Biochemist: Which surface of the target does this antibody Fv cover?

Structural biologist: A patch of beta strands and adjoining loops on a T9SS type A sorting domain-containing protein from Ignavibacteriota. All structures and effects on binding here are computed, with nothing measured at the bench.

Biochemist: The target sequence is: MKSQTNFSLEQNYPNPFNPVTKISFHIPNVGDALYASATLGIYNILGELVTTLINQNLSAGKYEIEFDASNLTSGIYYYRLLTNNFTQTRKMLLVK

The starting Fv, numbered sequentially along each chain, is: VH: EVQLVESGGGLVQPGGSLRLSCAASGYTFSDYETNWVRQAPGKGLEWMGWILDDDDIPIYADSVKGRFTFSLDTSKSTAYLQMNSLRAEDTAVYYCARNEPPSSFHYWGQGTLVTVSS VL: DIQMTQSPSSLSASVGDRVTITCKASQNINIFLAWYQQKPGKAPKALIYSASTLQSGVPYRFSGSGSGTDFTLTISSLQPEDFATYYCQQLYGMKYTFGQGTKVEIK

A model of the two together, with the target as the first chain:
Amino acid sequence: MKSQTNFSLEQNYPNPFNPVTKISFHIPNVGDALYASATLGIYNILGELVTTLINQNLSAGKYEIEFDASNLTSGIYYYRLLTNNFTQTRKMLLVK
Amino acid sequence: EVQLVESGGGLVQPGGSLRLSCAASGYTFSDYETNWVRQAPGKGLEWMGWILDDDDIPIYADSVKGRFTFSLDTSKSTAYLQMNSLRAEDTAVYYCARNEPPSSFHYWGQGTLVTVSS
Amino acid sequence: DIQMTQSPSSLSASVGDRVTITCKASQNINIFLAWYQQKPGKAPKALIYSASTLQSGVPYRFSGSGSGTDFTLTISSLQPEDFATYYCQQLYGMKYTFGQGTKVEIK
Repeated sequence: MKSQTNFSLEQNYPNPFNPVTKISFHIPNVGDALYASATLGIYNILGELVTTLINQNLSAGKYEIEFDASNLTSGIYYYRLLTNNFTQTRKMLLVK
Repeated sequence: EVQLVESGGGLVQPGGSLRLSCAASGYTFSDYETNWVRQAPGKGLEWMGWILDDDDIPIYADSVKGRFTFSLDTSKSTAYLQMNSLRAEDTAVYYCARNEPPSSFHYWGQGTLVTVSS
Repeated sequence: DIQMTQSPSSLSASVGDRVTITCKASQNINIFLAWYQQKPGKAPKALIYSASTLQSGVPYRFSGSGSGTDFTLTISSLQPEDFATYYCQQLYGMKYTFGQGTKVEIK
């Protein structure tokens, strides 16, 4: 699916989590572009947007974002990295 | 070669049930979202939802939630669409499609026709 | 849910014409929009992803533009095989809604 030279979205850690977890991803060098348009969103099991953690242009590199779910109920949530050339969704389990 | 094939369509009476299959080949099935899309005669495309893995909760369009259930059998590389309490407005060609990086539905099945009438 | 509205619903054109189809999203979807071509009795064929990137094997007479809420598909010189129905689709959220379609007919 993914490699060191490509986009990637990692499984959050810890998982299950309570109430804080980290989400890591990689933006590779993409042709001549200095930046990739990137969105990292959190969704509930109905597919509704809960919050947006990232919505900006990002340079190539590795990123680690802390997510604090203190205001959410226990359950399964999805997180999705969406860029010009890469989309991946993963699930995480909040256990309060 | 990536291939998707729907089957299980046919004529069914209102209130009846039907299960459609989407058999996939040529790729690692659990790596990609399998989407269901329907198209009523003379109408546009209606996205119905997607499923990724056996233990994932599917994402449904509001119009199909409650009556329709998606499932997978990854060992057979096959997605299923269970339709219950069918109505005349469910008459359509039903497609399965793979959502594909970058994000678009590049691979589609040929579609299977479901007709709901007395 | 994000609604996608296409304009026009249909149009008539001649071979060689420049054709423009628009798609409007009910909210900002960044560039996460695809365009499809569908001929009668066939499954849709992907043309454009990420608003402006041509799918592999798609002729250069097709182009896409836009970001945010307003998007355009352009066919620079219409060919006989381009008479079809065209759909936009957003893939910004988790629910991948289609526009209602634009039928391109021979004049």

What does VH p.Ser103Gly do in CDR-H3?

Structural biologist: Predicted binding is unchanged. Neither serine nor glycine keeps a steady contact with the target, so the hydroxyl seems dispensable here. The starting design remains the parent, the best so far, on which each new change is made.

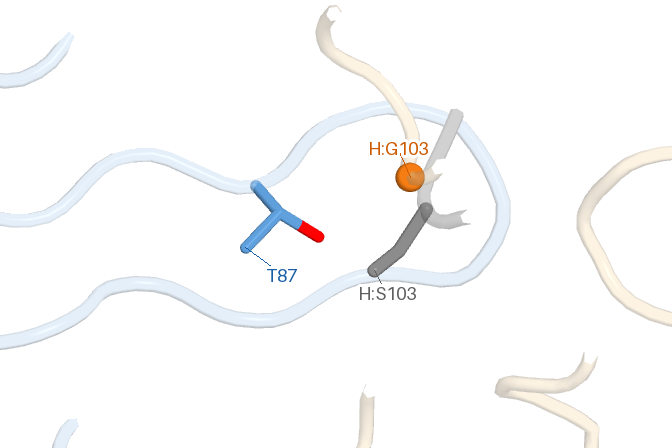
VH p.Ser103Gly near target Thr87, with the old side chain gray, the new one orange and target residues blue. Throughout, dashed lines are the polar contacts of just the one model drawn; the text goes by what most predictions agree on, which may be fewer bonds.

Biochemist: And VL p.Asn30Ser, in CDR-L1?

Structural biologist: It ranks level with the parent and is not kept. Asparagine only grazes target Ser37, Thr39 and Asn55, so the shorter serine probably forfeits little by losing touch.

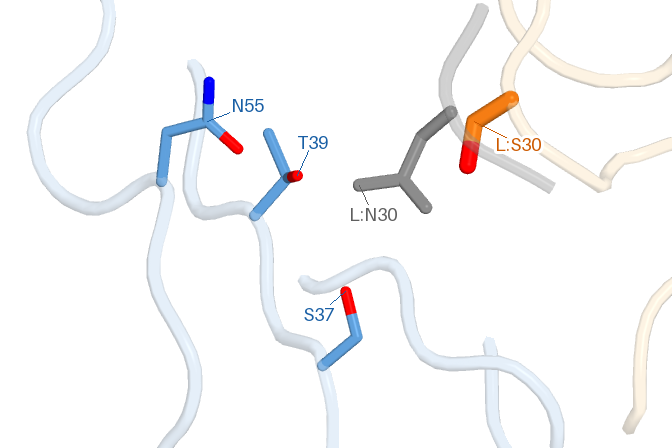
VL p.Asn30Ser with target Ser37, Thr39 and Asn55.

Biochemist: What about VH p.Asp56Ile, in CDR-H2?

Structural biologist: It ranks far better and becomes the parent. Aspartate forms a salt bridge with target Lys91, whereas isoleucine packs against target Tyr78. Exposed salt bridges often gain little because water competes for both charges, and covering an aromatic ring with a hydrophobic side chain is plausibly worth more.

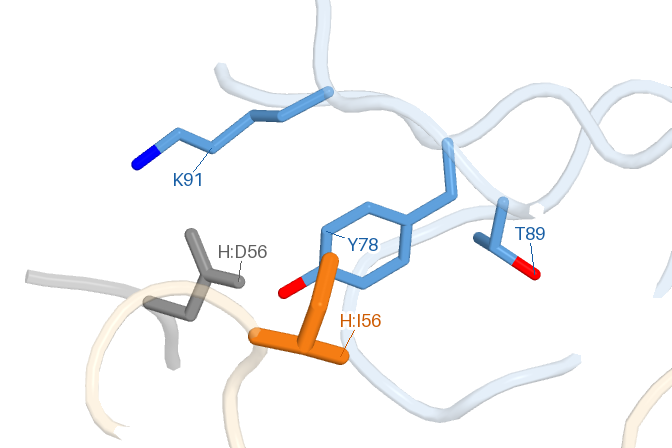
VH p.Asp56Ile with target Tyr78, Thr89 and Lys91.

Biochemist: How does VL p.Tyr96Arg fare in CDR-L3?

Structural biologist: Predicted binding is sharply reduced. Tyrosine hydrogen-bonds to target Arg80, while arginine puts a positive charge beside it, and the salt bridge from VH Glu33 to that same arginine disappears. Repulsion is the likely cause. Tyrosine stays.

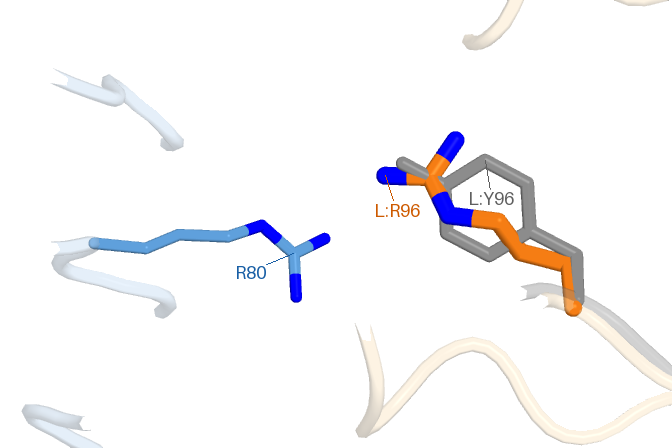
VL p.Tyr96Arg with target Arg80.

Biochemist: And VL p.Phe32Gln, in CDR-L1?

Structural biologist: That ranks lower, so the parent stands. Phenylalanine lies against target Leu82 and Thr83, but glutamine keeps only Leu82. A broad nonpolar ring probably covers this spot better than a flexible amide.

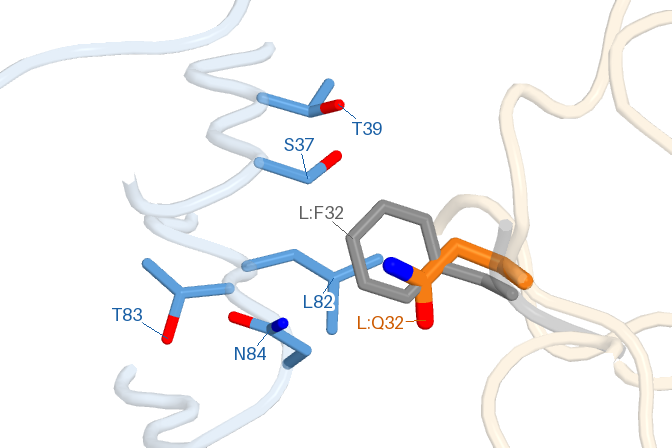
VL p.Phe32Gln with target Ser37, Thr39, Leu82, Thr83 and Asn84.

Biochemist: Suppose VH p.Glu33Met, in CDR-H1, comes with VL p.Tyr96Trp.

Structural biologist: The pair comes out far behind in the prediction and is dropped. Target Arg80 loses both the carboxylate of its salt bridge and the hydroxyl of its hydrogen bond. No reliable binding arrangement emerges, so I cannot describe new contacts or divide the blame.

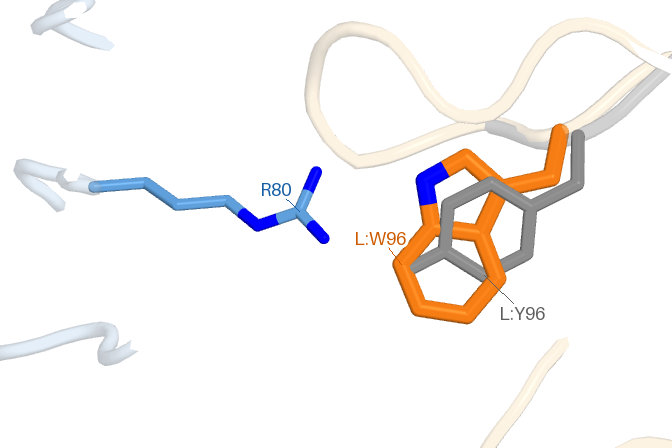
VL p.Tyr96Trp with target Arg80.

Biochemist: What does VH p.Ile56Leu give?

Structural biologist: The ranking holds steady, and isoleucine stays. Leucine keeps the packing on target Tyr78 and also meets Thr89. Either branching pattern seems acceptable in a hydrophobic residue of this size.

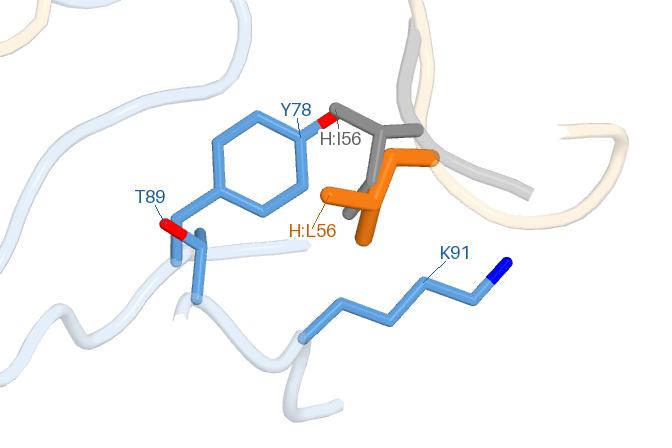
VH p.Ile56Leu with target Tyr78, Thr89 and Lys91.

Biochemist: And VH p.Pro102Thr, in CDR-H3?

Structural biologist: Predicted binding is improved, making this the parent. Proline rests on target Asn84, while threonine only brushes Asn84 and Asn85. However, neighboring VH Pro101 gains backbone hydrogen bonds to target Phe86 and Thr87. Removing a proline ring may free the loop to settle against that strand.

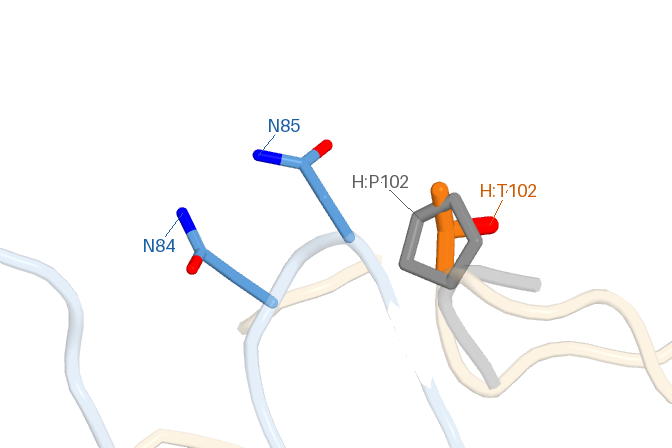
VH p.Pro102Thr with target Asn84 and Asn85.

Biochemist: What happens with VH p.Ile56Leu plus VL p.Asn30Lys?

Structural biologist: The design ties with the parent, which stays. Leucine adds target Lys91 to the Tyr78 and Thr89 that isoleucine now touches. VL Asn30 hydrogen-bonds to target Asn55 in this parent, and lysine extends that to Ser37 and Thr39, though VL Ile31 comes off Ser37. Extra contacts need not raise the ranking.

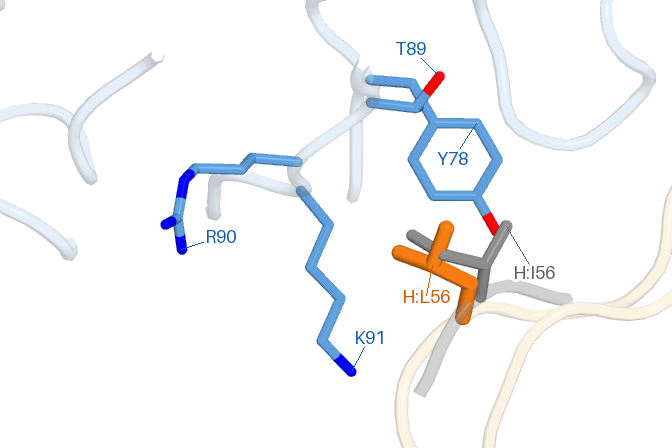
VH p.Ile56Leu with target Tyr78, Thr89, Arg90 and Lys91.

Biochemist: How about VH p.Ile56Val with VL p.Leu91Val, in CDR-L3?

Structural biologist: That is computed to be unfavorable, so neither is kept. The VH valine holds target Tyr78 but loses Thr89, and a salt bridge the parent makes between VH Asp55 and target Lys91 goes too. Either residue at VL 91 merely skims target Leu82. I suspect the VH change, but it is not isolated.

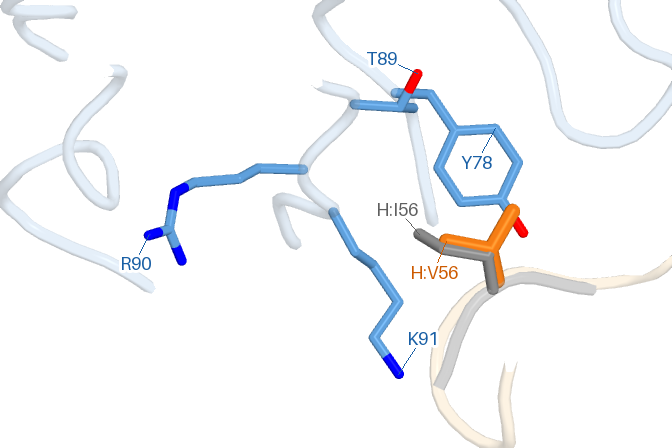
VH p.Ile56Val with target Tyr78, Thr89, Arg90 and Lys91.

Biochemist: And VL p.Ile31Pro, in CDR-L1?

Structural biologist: It ranks about the same and is not adopted. Proline sits against target Ser37 as isoleucine does, although VL Asn30 loses its hydrogen bond to target Asn55. That bond apparently matters little.

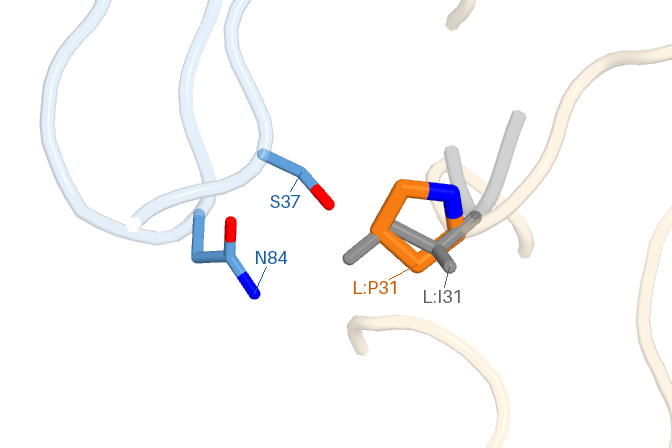
VL p.Ile31Pro with target Ser37 and Asn84.

Biochemist: What about VH p.Ile56Gly together with VL p.Met94Leu, in CDR-L3?

Structural biologist: They rank far worse and are discarded. Leucine preserves methionine's packing on target Tyr43, Gly47, Tyr78 and Arg80. Glycine gives up isoleucine's packing on target Tyr78 and Thr89, leaving faint contact with Tyr78 and Lys91. The missing side chain is the likelier cause, though leucine may contribute.

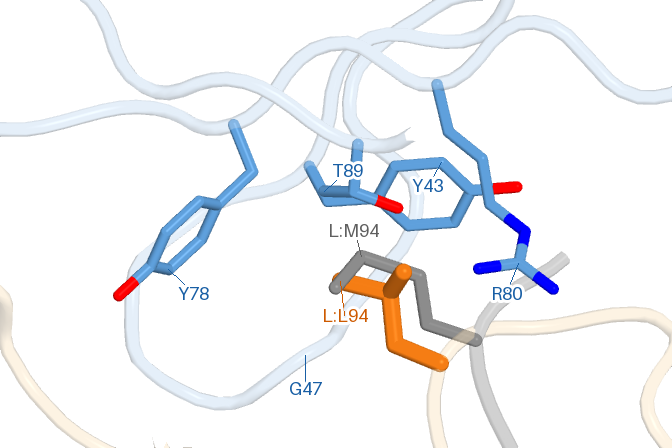
VL p.Met94Leu with target Tyr43, Gly47, Tyr78, Arg80 and Thr89.

Biochemist: And VH p.Ile56Val with VL p.Tyr92Lys, in CDR-L3?

Structural biologist: Predicted binding is reduced, so the parent is retained. Tyrosine packs on target Thr39, whereas lysine only glances off Thr39, Asn55 and Leu82. Valine again loses target Thr89, and the VH Asp55 salt bridge again disappears. The repetition suggests valine is too short, without clearing lysine.

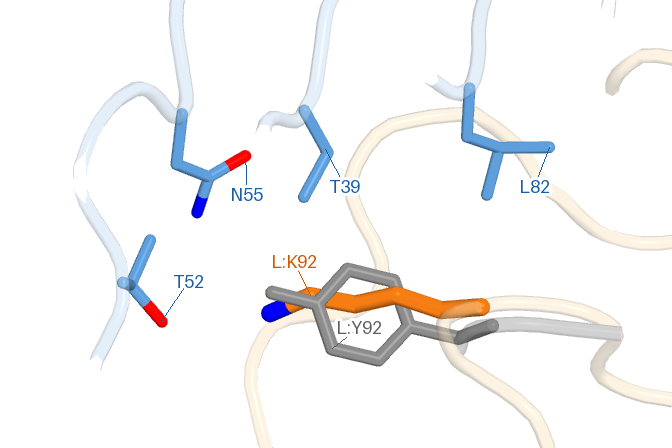
VL p.Tyr92Lys with target Thr39, Thr52, Asn55 and Leu82.

Biochemist: What do VL p.Gly93Tyr and VL p.Lys95Val do together in CDR-L3?

Structural biologist: They come out behind in the prediction and are set aside. Glycine's backbone hydrogen bond to target Arg80 is lost, and tyrosine scarcely reaches target Leu49. Valine gives up lysine's light contact with target Leu46, Gly47 and Glu48. VL Met94 also leaves target Tyr78, so the loop may be distorted, by either change or both.

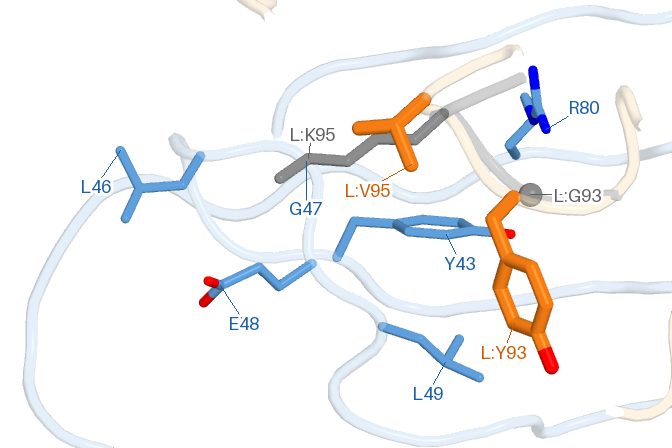
VL p.Gly93Tyr and VL p.Lys95Val with target Tyr43, Leu46, Gly47, Glu48, Leu49 and Arg80.

Biochemist: How about VH p.Ile57Ala, in CDR-H2, with VL p.Tyr92Asp?

Structural biologist: This design ranks higher and becomes the parent. Alanine keeps the backbone hydrogen bond to target Tyr78 but loses the packing on Ile45. Aspartate gives up tyrosine's packing on target Thr39 and just brushes Leu82. These contacts do not explain the gain, and neither change can be credited alone.

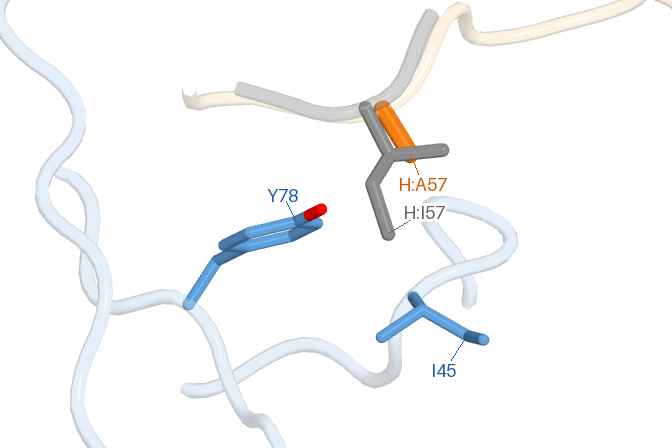
VH p.Ile57Ala with target Ile45 and Tyr78.

Biochemist: And VH p.Glu33Lys?

Structural biologist: It is computed to be strongly unfavorable, and glutamate stays. The salt-bridge partner of target Arg80 becomes a like charge, which probably repels it, though the modelled complex is too uncertain to show new contacts.

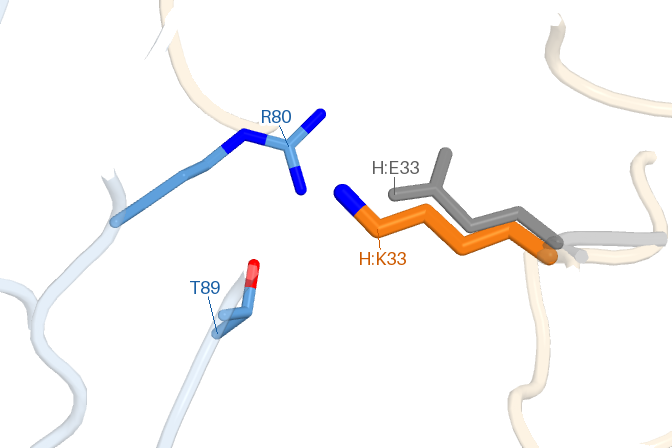
VH p.Glu33Lys, laid onto the parent's pose, with target Arg80 and Thr89.

Biochemist: Which design is best overall?

Structural biologist: The one carrying VH p.Asp56Ile, VH p.Ile57Ala, VH p.Pro102Thr and VL p.Tyr92Asp. It ranks far above the start, with a confidently predicted interface.

Its sequence is: VH: EVQLVESGGGLVQPGGSLRLSCAASGYTFSDYETNWVRQAPGKGLEWMGWILDDDIAPIYADSVKGRFTFSLDTSKSTAYLQMNSLRAEDTAVYYCARNEPTSSFHYWGQGTLVTVSS VL: DIQMTQSPSSLSASVGDRVTITCKASQNINIFLAWYQQKPGKAPKALIYSASTLQSGVPYRFSGSGSGTDFTLTISSLQPEDFATYYCQQLDGMKYTFGQGTKVEIK

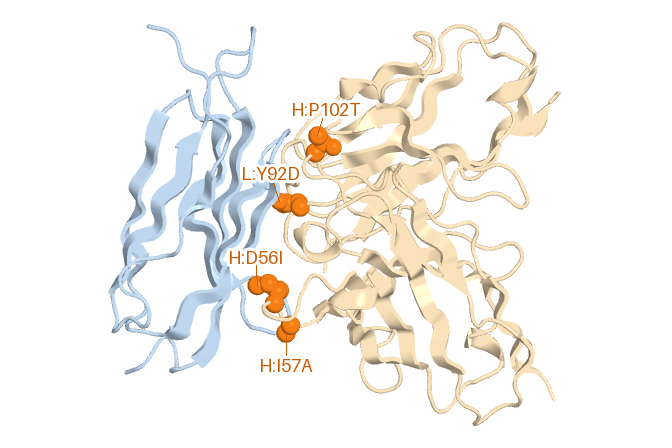
The final complex, with the target pale blue, the binder pale orange and side chains that differ from the start as orange spheres.

Biochemist: So what does this target want from a binder?

Structural biologist: The predictions favor surrounding target Arg80 with a carboxylate at VH 33, a tyrosine at VL 96 and the backbone of VL Gly93. They favor isoleucine or leucine at VH 56 against target Tyr78, which VL Met94 also covers, and phenylalanine at VL 32 over target Leu82 and Thr83. Threonine beats proline at VH 102, perhaps by letting the VH Pro101 backbone bond to target Phe86 and Thr87. VL 30 and 31 appear tolerant, and neither VH 57 nor VL 92 needs bulk when changed together.

The predictions argue against positive charge at VH 33 or VL 96, stripping target Arg80 of its polar partners, and glutamine at VL 32. Aspartate at VH 56 is disfavored too, as probably are valine and glycine, though those appear only alongside other changes.